# A helical minibinder against serine acetyltransferase

The target is serine acetyltransferase from a Chloroflexota bacterium.

Target sequence: MLLFGLEISPSIPIGPGLYIAHPYGTVIMAARVGANASFIHAITVGMRGEWAFPVIGDGVFVGAGARILGDISVGHGCSVGANAVVLTDVPAGMTAVGVPAAVREPRSARPALAVRR

Starting binder: SPYVALVELAHAVLEIGEEAKSVEEAYEIYFEKMDEVIERLEEMAEEGDELAARFAKIAKRRRAKFERDAGKLKTPKDVAGQLWEVILEMVEAQ

Computed backbone of the complex, before any changes:
């Protein structure tokens, strides 16, 4: 598969099932990318100040224009919203949105009691 | 397209940070790659590509500052970090 506009180091462990839609303007410099990760376009994954790179878990979705930077991990099953700037760890199954990104539970997973508080 | 510049710079970041044997070699790789990328971007800009013009402007400014500050960095990874900052500024300009 030819990945136009995409840089993935051949030394980076990458799980099967990687999906990259329309990879214009995308640079992915990760320590690892898990299985079934999905990247849309114009995404930047890389270092932040130090020679250390993000870890992307299995089944992660990364929306268009997102930035994931630094010595951080994005846990299995996470979603990263479009244009989010993720600078801290995202625990498995969570959603990261905004600039700087805030970590949220997926809306369908929030307990009803937590919402009503 | 001007996005080829991002790919070529990203390759150079890895080459410098993982393979350069000395900070001097890292500086050589930085300037060689930046000059190659600037030349290609300027050719595209002369043909009317506005994004290439923006990338060229960023690259030329970053190269000039890096040259003025040459000799201050101590390791290849520090040089690679400065090249990574060029990429970050370019992706913000797209």
């Amino acid at each position: 598969m030819l990945l136009f506009g995409l840089e993935i180091s051949p030394s980076i462990p990458i799980g099967p099932g990687l999906y990259i839609a329309h990879p214009y303007g995308t640079v992915i410099m990760a320590a690892r990318v898990g299985a079934n990760a999905s990247f849309i376009h114009a995404i930047t994954v890389g270092m932040r100040g130090e020679w250390a790179f993000p870890v992307i878990g299995d089944g992660v979705f990364v929306g268009a224009g997102a930035r994931i930077l630094g010595d951080i991990s994005v846990g299995h099953g996470c979603s990263v919203g479009a244009n989010a700037v993720v600078l801290t760890d995202v625990p498995a199954g969570m959603t990261a949105v905004g600039v700087p990104a805030a970590v949220r539970e997926p809306r369908s997973a929030r307990p009803a009691l937590a919402v009503r508080r | 397209s001007p996005y080829v510049a991002l790919v070529e710079l990203a390759h150079a970041v890895l080459e410098i940070g993982e393979e350069a044997k000395s900070v001097e070699e890292a500086y050589e790789i930085y300037f060689e790659k930046m000059d190659e990328v600037i030349e290609r971007l300027e050719e595209m800009a002369e043909e009317g590509d506005e994004l290439a013009a923006r990338f060229a402007k960023i690259a030329k400014r970053r190269r000039a500052k890096f040259e003025r500050d040459a000799g201050k960095l101590k390791t290849p990874k520090d040089v690679a970090g400065q090249l990574w900052e060029v990429i970050l500024e370019m992706v913000e300009a797209q």

All structures and all shifts in binding described here are computed predictions, and none has been checked by experiment.

## Helix 1 and its neighbors

The first design combines p.Leu6Ile, p.Ala10Leu and p.Val13Ala, and the calculation strongly disfavors it relative to the starting binder, which serves as the template. In helix 1 of the template, Leu6 rests on the target's Gly25 and Val27, Ala10 on its Glu7, and Val13 on its Met29 and Trp51. The variant cannot be placed reliably on the target. Redistributing bulk along this face may spoil the fit, but no single change can be blamed.

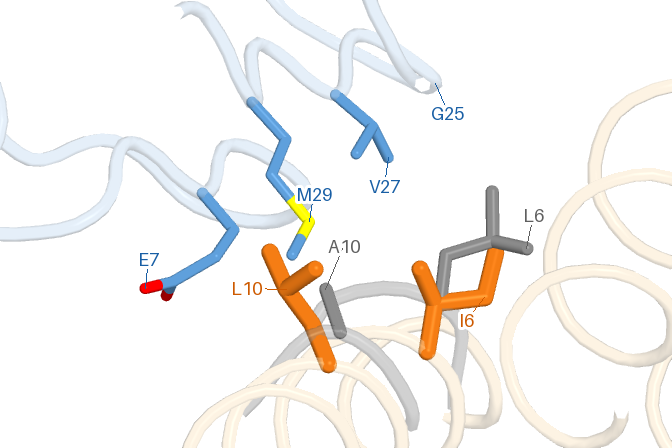
Binder changes p.Ala10Leu and p.Leu6Ile near target Glu7, Gly25, Val27 and Met29, with old side chains gray, new ones orange and target residues blue. In every panel, a dashed line is a polar contact in that particular model; the discussion ignores those that don't recur across predictions.

The pair p.Val7Thr and p.Leu88Asp is disfavored. The binder's Val7 lies against target Gly5, whereas the more polar threonine finds no lasting partner. In helix 4, Leu88 only brushes target Thr44 and Leu69, and aspartate instead forms a salt bridge with target Arg67. Meanwhile the backbone of binder Val91 loses its hydrogen bond to that arginine, so the new charge pair comes with losses.

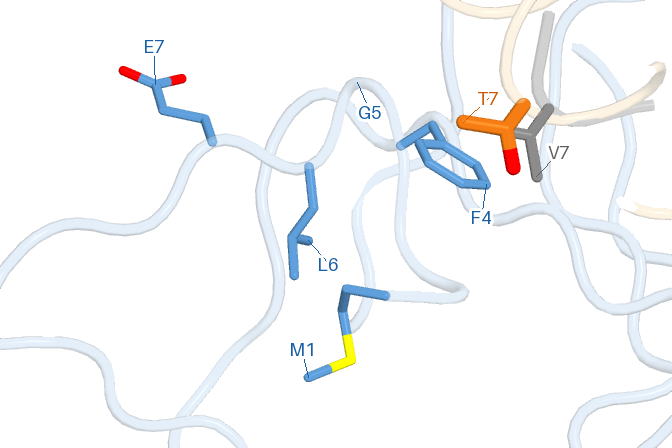
Binder change p.Val7Thr beside target Phe4, Gly5, Leu6 and Glu7.

With p.Val4Lys and p.Glu18Thr, the calculation shows no real preference, and the template stays. Binder position 4 has no persistent target contact as either valine or lysine. Glu18 grazes the target's Ser11 and Trp51, and threonine grazes only Trp51. Such peripheral positions appear to tolerate a shift in charge.

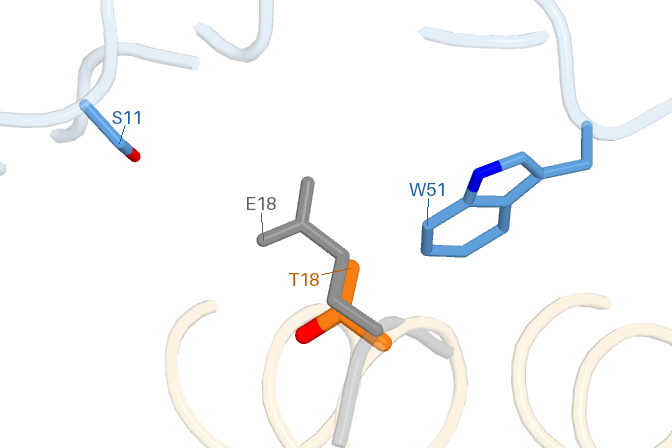
Binder change p.Glu18Thr with target Ser11 and Trp51.

A design carrying p.Leu6Met, p.Ala10Leu and p.Leu88Phe is heavily disfavored. No dependable binding mode emerges, so the fate of binder Leu6's contacts with target Gly25 and Val27, and Ala10's with target Glu7, is unknown. The changes lengthen or enlarge side chains on both helices and may crowd the interface. Leucine at binder position 10 is a suspect, since it also appears in the first design.

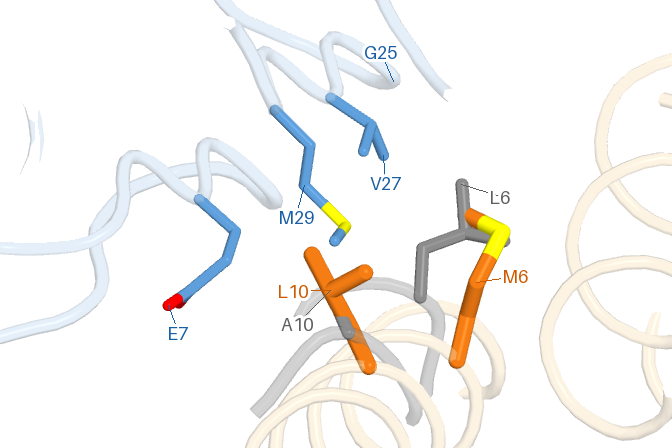
Binder changes p.Ala10Leu and p.Leu6Met near target Glu7, Gly25, Val27 and Met29.

## Around the target's Met29 and Trp51

Together, p.Tyr3Lys, p.Leu14Asn and p.Lys77Phe are strongly disfavored. The template's Tyr3 covers target Tyr24 and Gly25, its Leu14 meets target Met29 and Trp51, and its Lys77, in helix 4, lies against the same tryptophan. The variant's position is too uncertain to assign contacts. Putting polar groups in place of a ring and a leucine plausibly removes useful nonpolar surface.

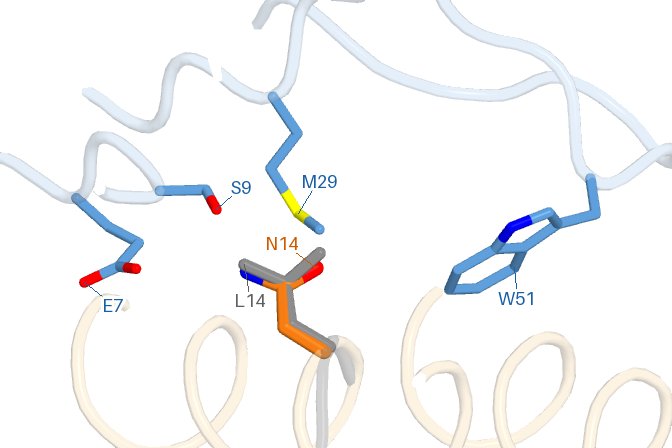
Binder change p.Leu14Asn, laid onto the template's pose, with target Glu7, Ser9, Met29 and Trp51.

The calculation also disfavors p.Leu14Ala with p.Lys77Leu. Leucine at binder position 77 keeps the contact with target Trp51, but the short Ala14 hardly reaches the target's Met29 and Trp51. The likelier cost is therefore at position 14, where reach seems to matter along with nonpolar character.

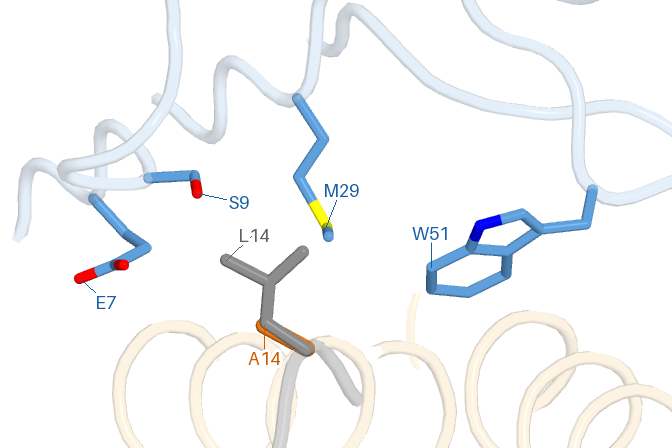
Binder change p.Leu14Ala near target Ser9, Met29 and Trp51.

The combination of p.Val7Ser, p.Ala10Ile and p.Lys77His is disfavored. Binder Ser7 trades valine's contact with target Gly5 for one with Leu2 and a hydrogen bond to Glu7. Ile10 extends beyond target Glu7 to Val27 and Met29, and His77 stays on target Trp51. However, binder Leu6 leaves target Val27, and the backbone hydrogen bond from binder Val91 to target Arg67 disappears. The added bulk may displace existing contacts as it makes its own.

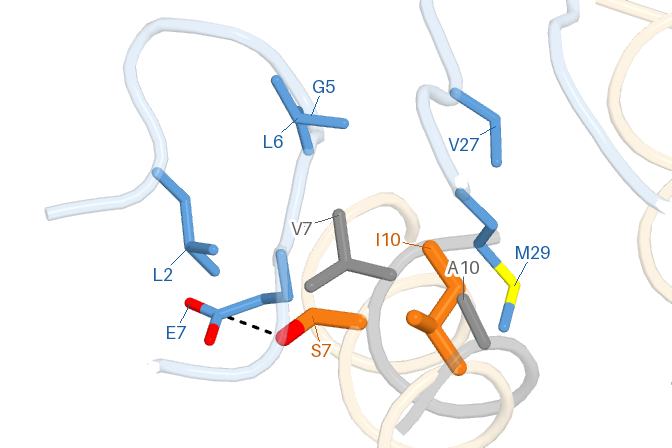
Binder changes p.Ala10Ile and p.Val7Ser with target Leu2, Gly5, Glu7, Val27 and Met29.

## Helix 4 beside the target's Thr44 and Arg67

The design with p.Glu18Asn, p.Leu88Asp and p.Glu92Gln is favored by the calculation and becomes the template, with all three changes carried forward. Binder Asp88 replaces leucine's glancing contacts with a salt bridge to target Arg67, and it both touches and hydrogen-bonds to target Thr44. Gln92 settles against the arginine, which Glu92 only skims, while Asn18 remains at the fringe of target Trp51.

Elsewhere, binder Trp84 gains target Leu69, and Val91 gains target Gly25 and Ala42 while giving up its backbone hydrogen bond to Arg67. Binder Leu14 slips off target Met29. The same aspartate was part of a disfavored design when Glu92 sat a helical turn away. Neutralizing that neighbor may relieve repulsion between the carboxylates, though the other changes differ too.

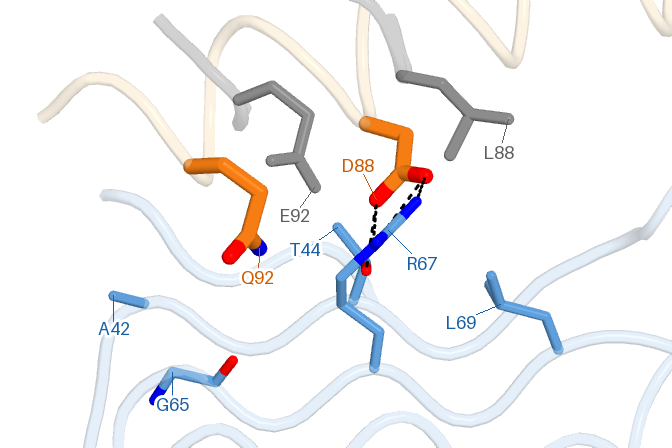
Binder changes p.Leu88Asp and p.Glu92Gln with target Thr44, Arg67 and Leu69.

Against this new template, p.Ala10Leu with p.Gln92Thr is disfavored. Binder Ala10 now only skims target Met29, and leucine makes fuller contact with it and with Val27. The shorter Thr92, though, largely lets go of target Arg67. Binder Trp84 also loses target Leu69, and Val91 loses target Gly25, suggesting that the gain on helix 1 does not repay a looser helix 4.

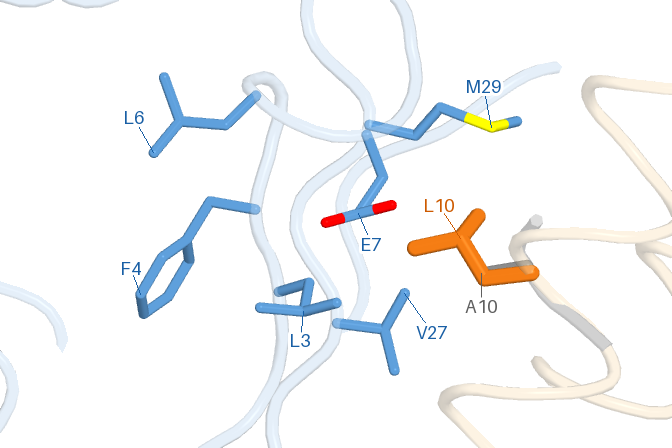
Binder change p.Ala10Leu near target Glu7, Val27 and Met29.

Pairing p.Gly17Leu with p.Val91Ala is strongly disfavored. In the template, Val91 nestles among the target's Gly25, Ala42, Ile43 and Thr44, and Gly17 sits just within reach of target Trp51. The variant yields no trustworthy complex. Alanine could leave a gap at the first site, and leucine could collide at the second.

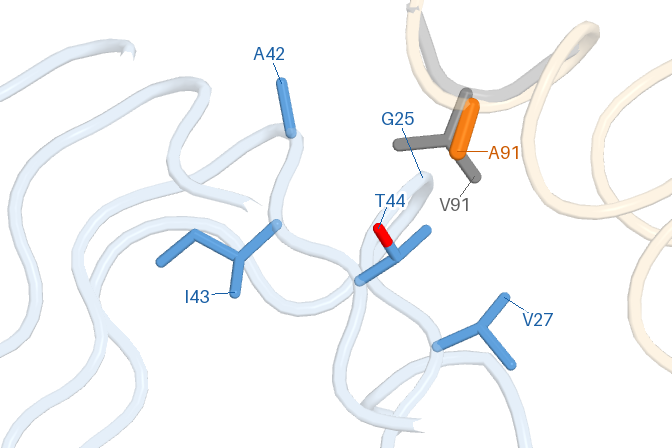
Binder change p.Val91Ala, laid onto the template's pose, among target Gly25, Ala42, Ile43 and Thr44.

## The target's Gly25 loop and the nearby strands

The calculation strongly disfavors p.Leu6Gln with p.Lys77Met. Methionine at binder position 77 still lies on target Trp51. Gln6, however, only grazes target Gly25, Thr26 and Val27, where leucine sits snugly on the glycine and valine. An amide probably suits this largely nonpolar patch poorly, making it the likelier source of the penalty.

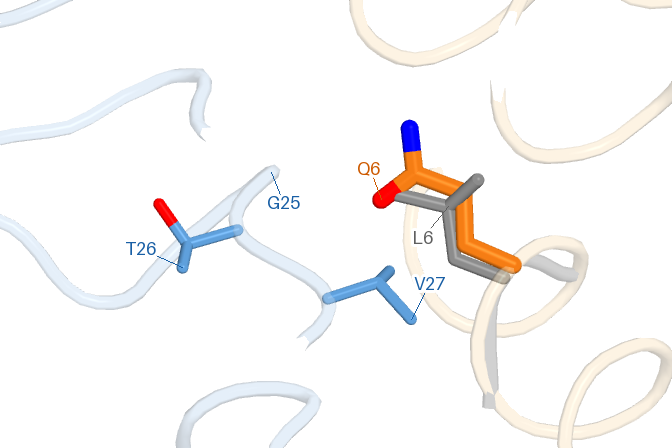
Binder change p.Leu6Gln with target Gly25, Thr26 and Val27.

The design bearing p.Tyr3Phe, p.Val13Ile and p.Gln94Phe is also heavily disfavored. Binder Phe3 keeps target Tyr24 and Gly25, and Ile13 keeps target Met29 and Trp51. At the binder's C-terminus, Gln94 touches target Gly25 and Ala42 and hydrogen-bonds to the Gly25 backbone. Phenylalanine adds contact with target Tyr24 but loses that bond. Although binder Leu14 regains target Met29, Leu6 loses target Gly25 and Asp88 comes away from target Thr44. The extra nonpolar surface seems a poor exchange for these interactions.

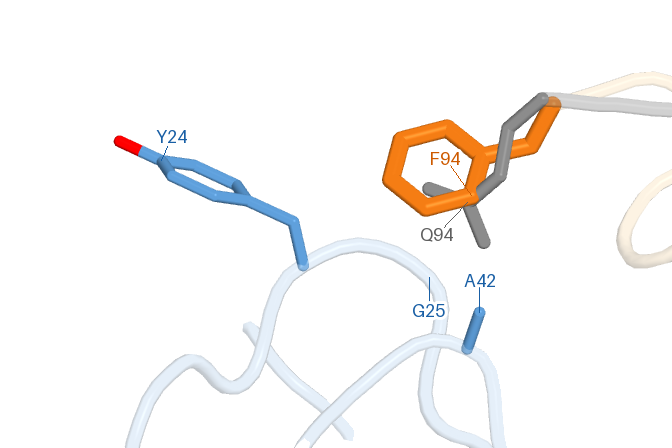
Binder change p.Gln94Phe beside target Tyr24, Gly25 and Ala42.

Combining p.Tyr3Phe, p.Leu6Gln and p.Val13Glu gives a strongly disfavored design, with no reliable placement on the target. Binder position 3 keeps its ring, but glutamine again replaces the leucine facing target Gly25 and Val27. Glu13 also brings a charge to where valine meets target Met29 and Trp51. Either polar group could be costly to shield from water.

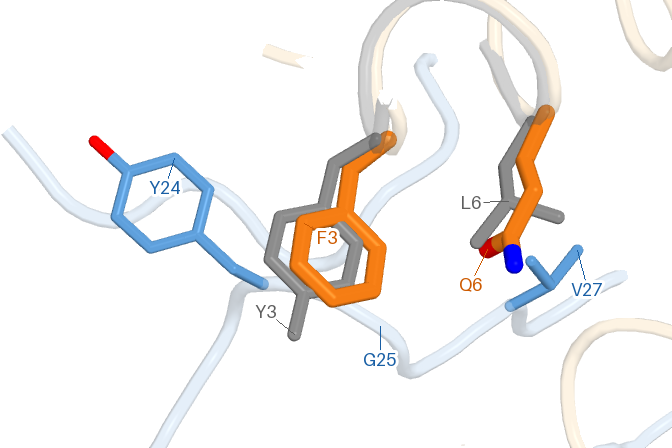
Binder changes p.Tyr3Phe and p.Leu6Gln, laid onto the template's pose, with target Tyr24, Gly25 and Val27.

The set p.Val7Asp, p.Asp88Leu and p.Gln92Glu, which restores the starting residues at 88 and 92, is disfavored. Binder position 7 stays marginal, near target Gly5. Leu88 gives up the hydrogen bond to target Thr44 and the salt bridge to Arg67, and Glu92 takes over the charge pairing. Binder Trp84, Ile87 and Val91 lose target Leu69, Val27 and Gly25, respectively. The acid thus appears better placed at 88, where it can also engage the threonine.

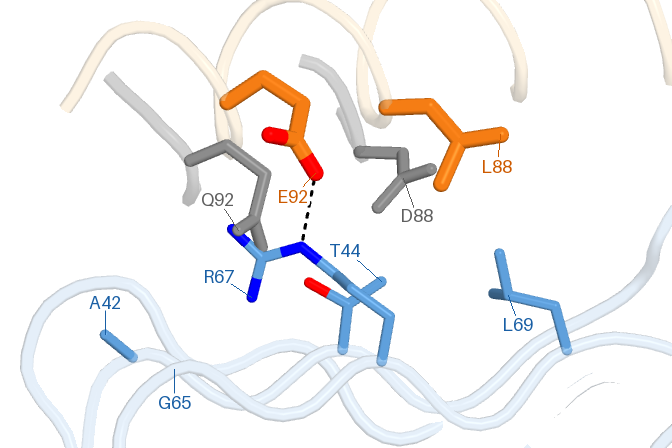
Binder changes p.Asp88Leu and p.Gln92Glu with target Thr44, Arg67 and Leu69.

A design with p.Leu6Phe, p.Asp88Val and p.Gln94Leu is strongly disfavored. Binder Phe6 preserves the contacts with target Gly25 and Val27, but Val88 merely brushes target Arg67, and Leu94 touches target Gly25 without a hydrogen bond. Binder Leu14 gains target Ser9 and Met29, while Trp84 and Val91 shed contacts. Removing the polar groups at 88 and 94 probably loosens this end of the binder.

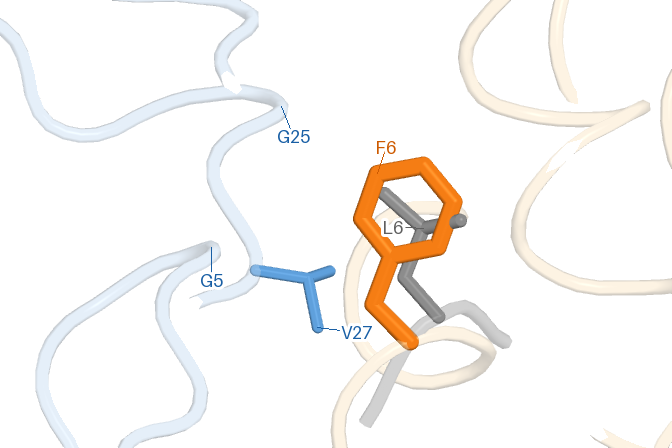
Binder change p.Leu6Phe near target Gly5, Gly25 and Val27.

## The strand face under binder position 84, and outlying positions

The calculation favors p.His11Lys with p.Trp84Phe, and this design becomes the template. Binder His11 grazes target Glu7, while lysine makes no lasting contact. Trp84 spans the target's Val27, Met29, Thr44 to Met47, and Leu69, and hydrogen-bonds to the Met47 backbone. Phenylalanine gives up that bond along with target Val27 and Val45, but keeps the rest. Binder Leu14 returns to target Met29, and Val91 leaves target Thr44. The smaller ring may let the helices seat more comfortably, although the contacts do not clearly explain the gain and Lys11 may contribute.

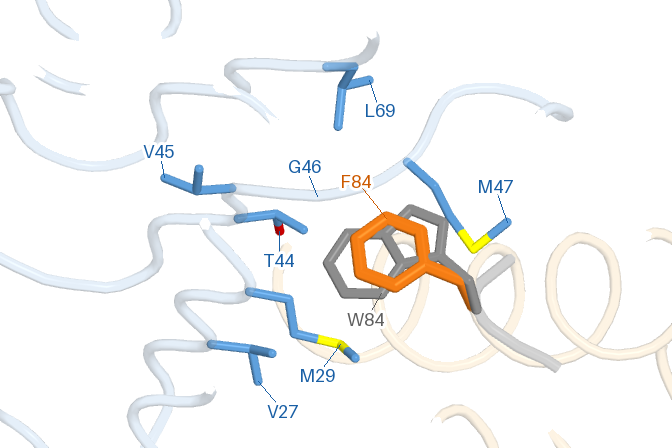
Binder change p.Trp84Phe over target Val27, Met29, Thr44, Val45, Gly46, Met47 and Leu69.

Taken together, p.Leu14Glu, p.Phe84Ile and p.Gln94Glu are strongly disfavored, and the modelled complex becomes unreliable. One carboxylate replaces the binder leucine on target Met29. Another replaces the Gln94 amide and, unlike it, cannot donate a hydrogen bond to the target backbone. Isoleucine at binder position 84 also lacks the flat ring that lies across target Gly46. Any of these could contribute.

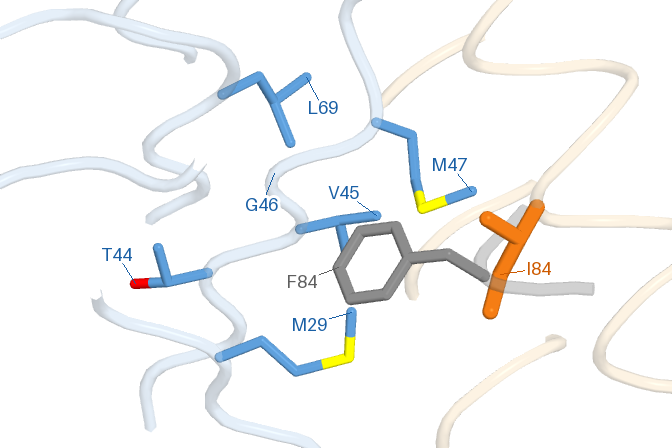
Binder change p.Phe84Ile with target Met29, Thr44, Gly46, Met47 and Leu69.

The changes p.Val7Thr, p.Lys57Glu and p.Arg68Lys are neither favored nor disfavored, and the template is retained. Binder position 7 has no persistent target contact here with either side chain, nor do positions 57 and 68 in helix 3. Even a charge reversal seems to matter little away from the contact surface.

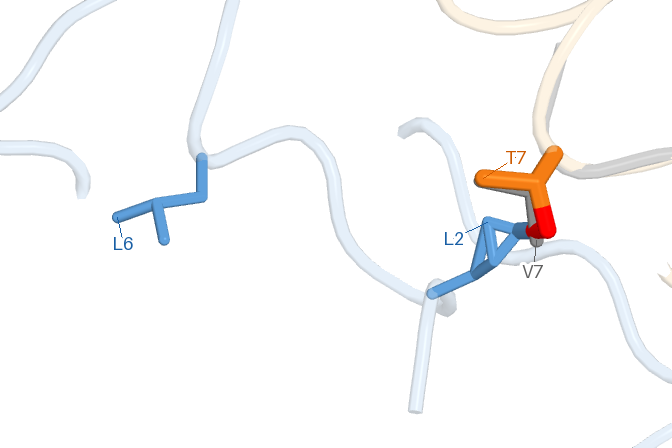
Binder change p.Val7Thr near target Leu2 and Leu6.

## What the target asks of a binder

The best design carries p.His11Lys, p.Glu18Asn, p.Trp84Phe, p.Leu88Asp and p.Glu92Gln. The calculation strongly favors it over the starting binder and models its interface with confidence.

Final binder: SPYVALVELAKAVLEIGNEAKSVEEAYEIYFEKMDEVIERLEEMAEEGDELAARFAKIAKRRRAKFERDAGKLKTPKDVAGQLFEVIDEMVQAQ

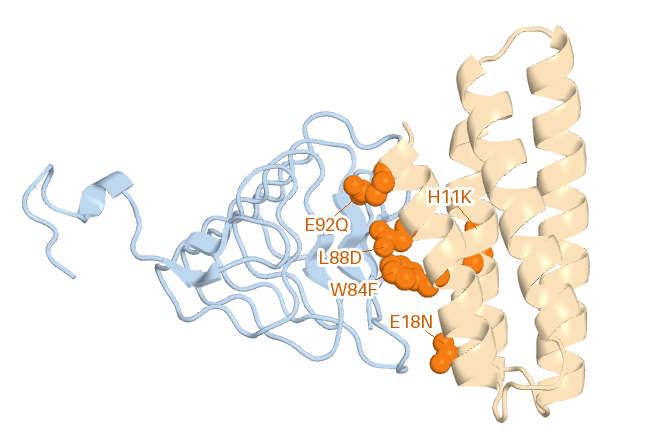
The final complex, with the target pale blue, the binder pale orange and the side chains that differ from the start as orange spheres.

Because changes were made in groups, the preferences at single positions are inferences. The predictions favor a nonpolar center, with binder Phe84 across the target's Met29, Thr44, Gly46, Met47 and Leu69, Ile87 on its Val27, and Val91 on its Ala42 and Ile43. In helix 1, they favor Tyr3 and Leu6 around target Gly25, and Val13 and Leu14 on target Met29. Binder Asn18, Lys77 and Ala80 flank target Trp51, and no design that replaces Lys77 is favored.

At the edge, the predictions favor specific polar partners: binder Asp88 for target Thr44 and Arg67, a neutral Gln92 beside it, and Gln94 for the backbone of target Gly25. They weigh against polar residues at binder positions 6, 13 and 14, shortening at 14 or 91, added bulk at 10 or 17, and nonpolar replacements at 88 and 94.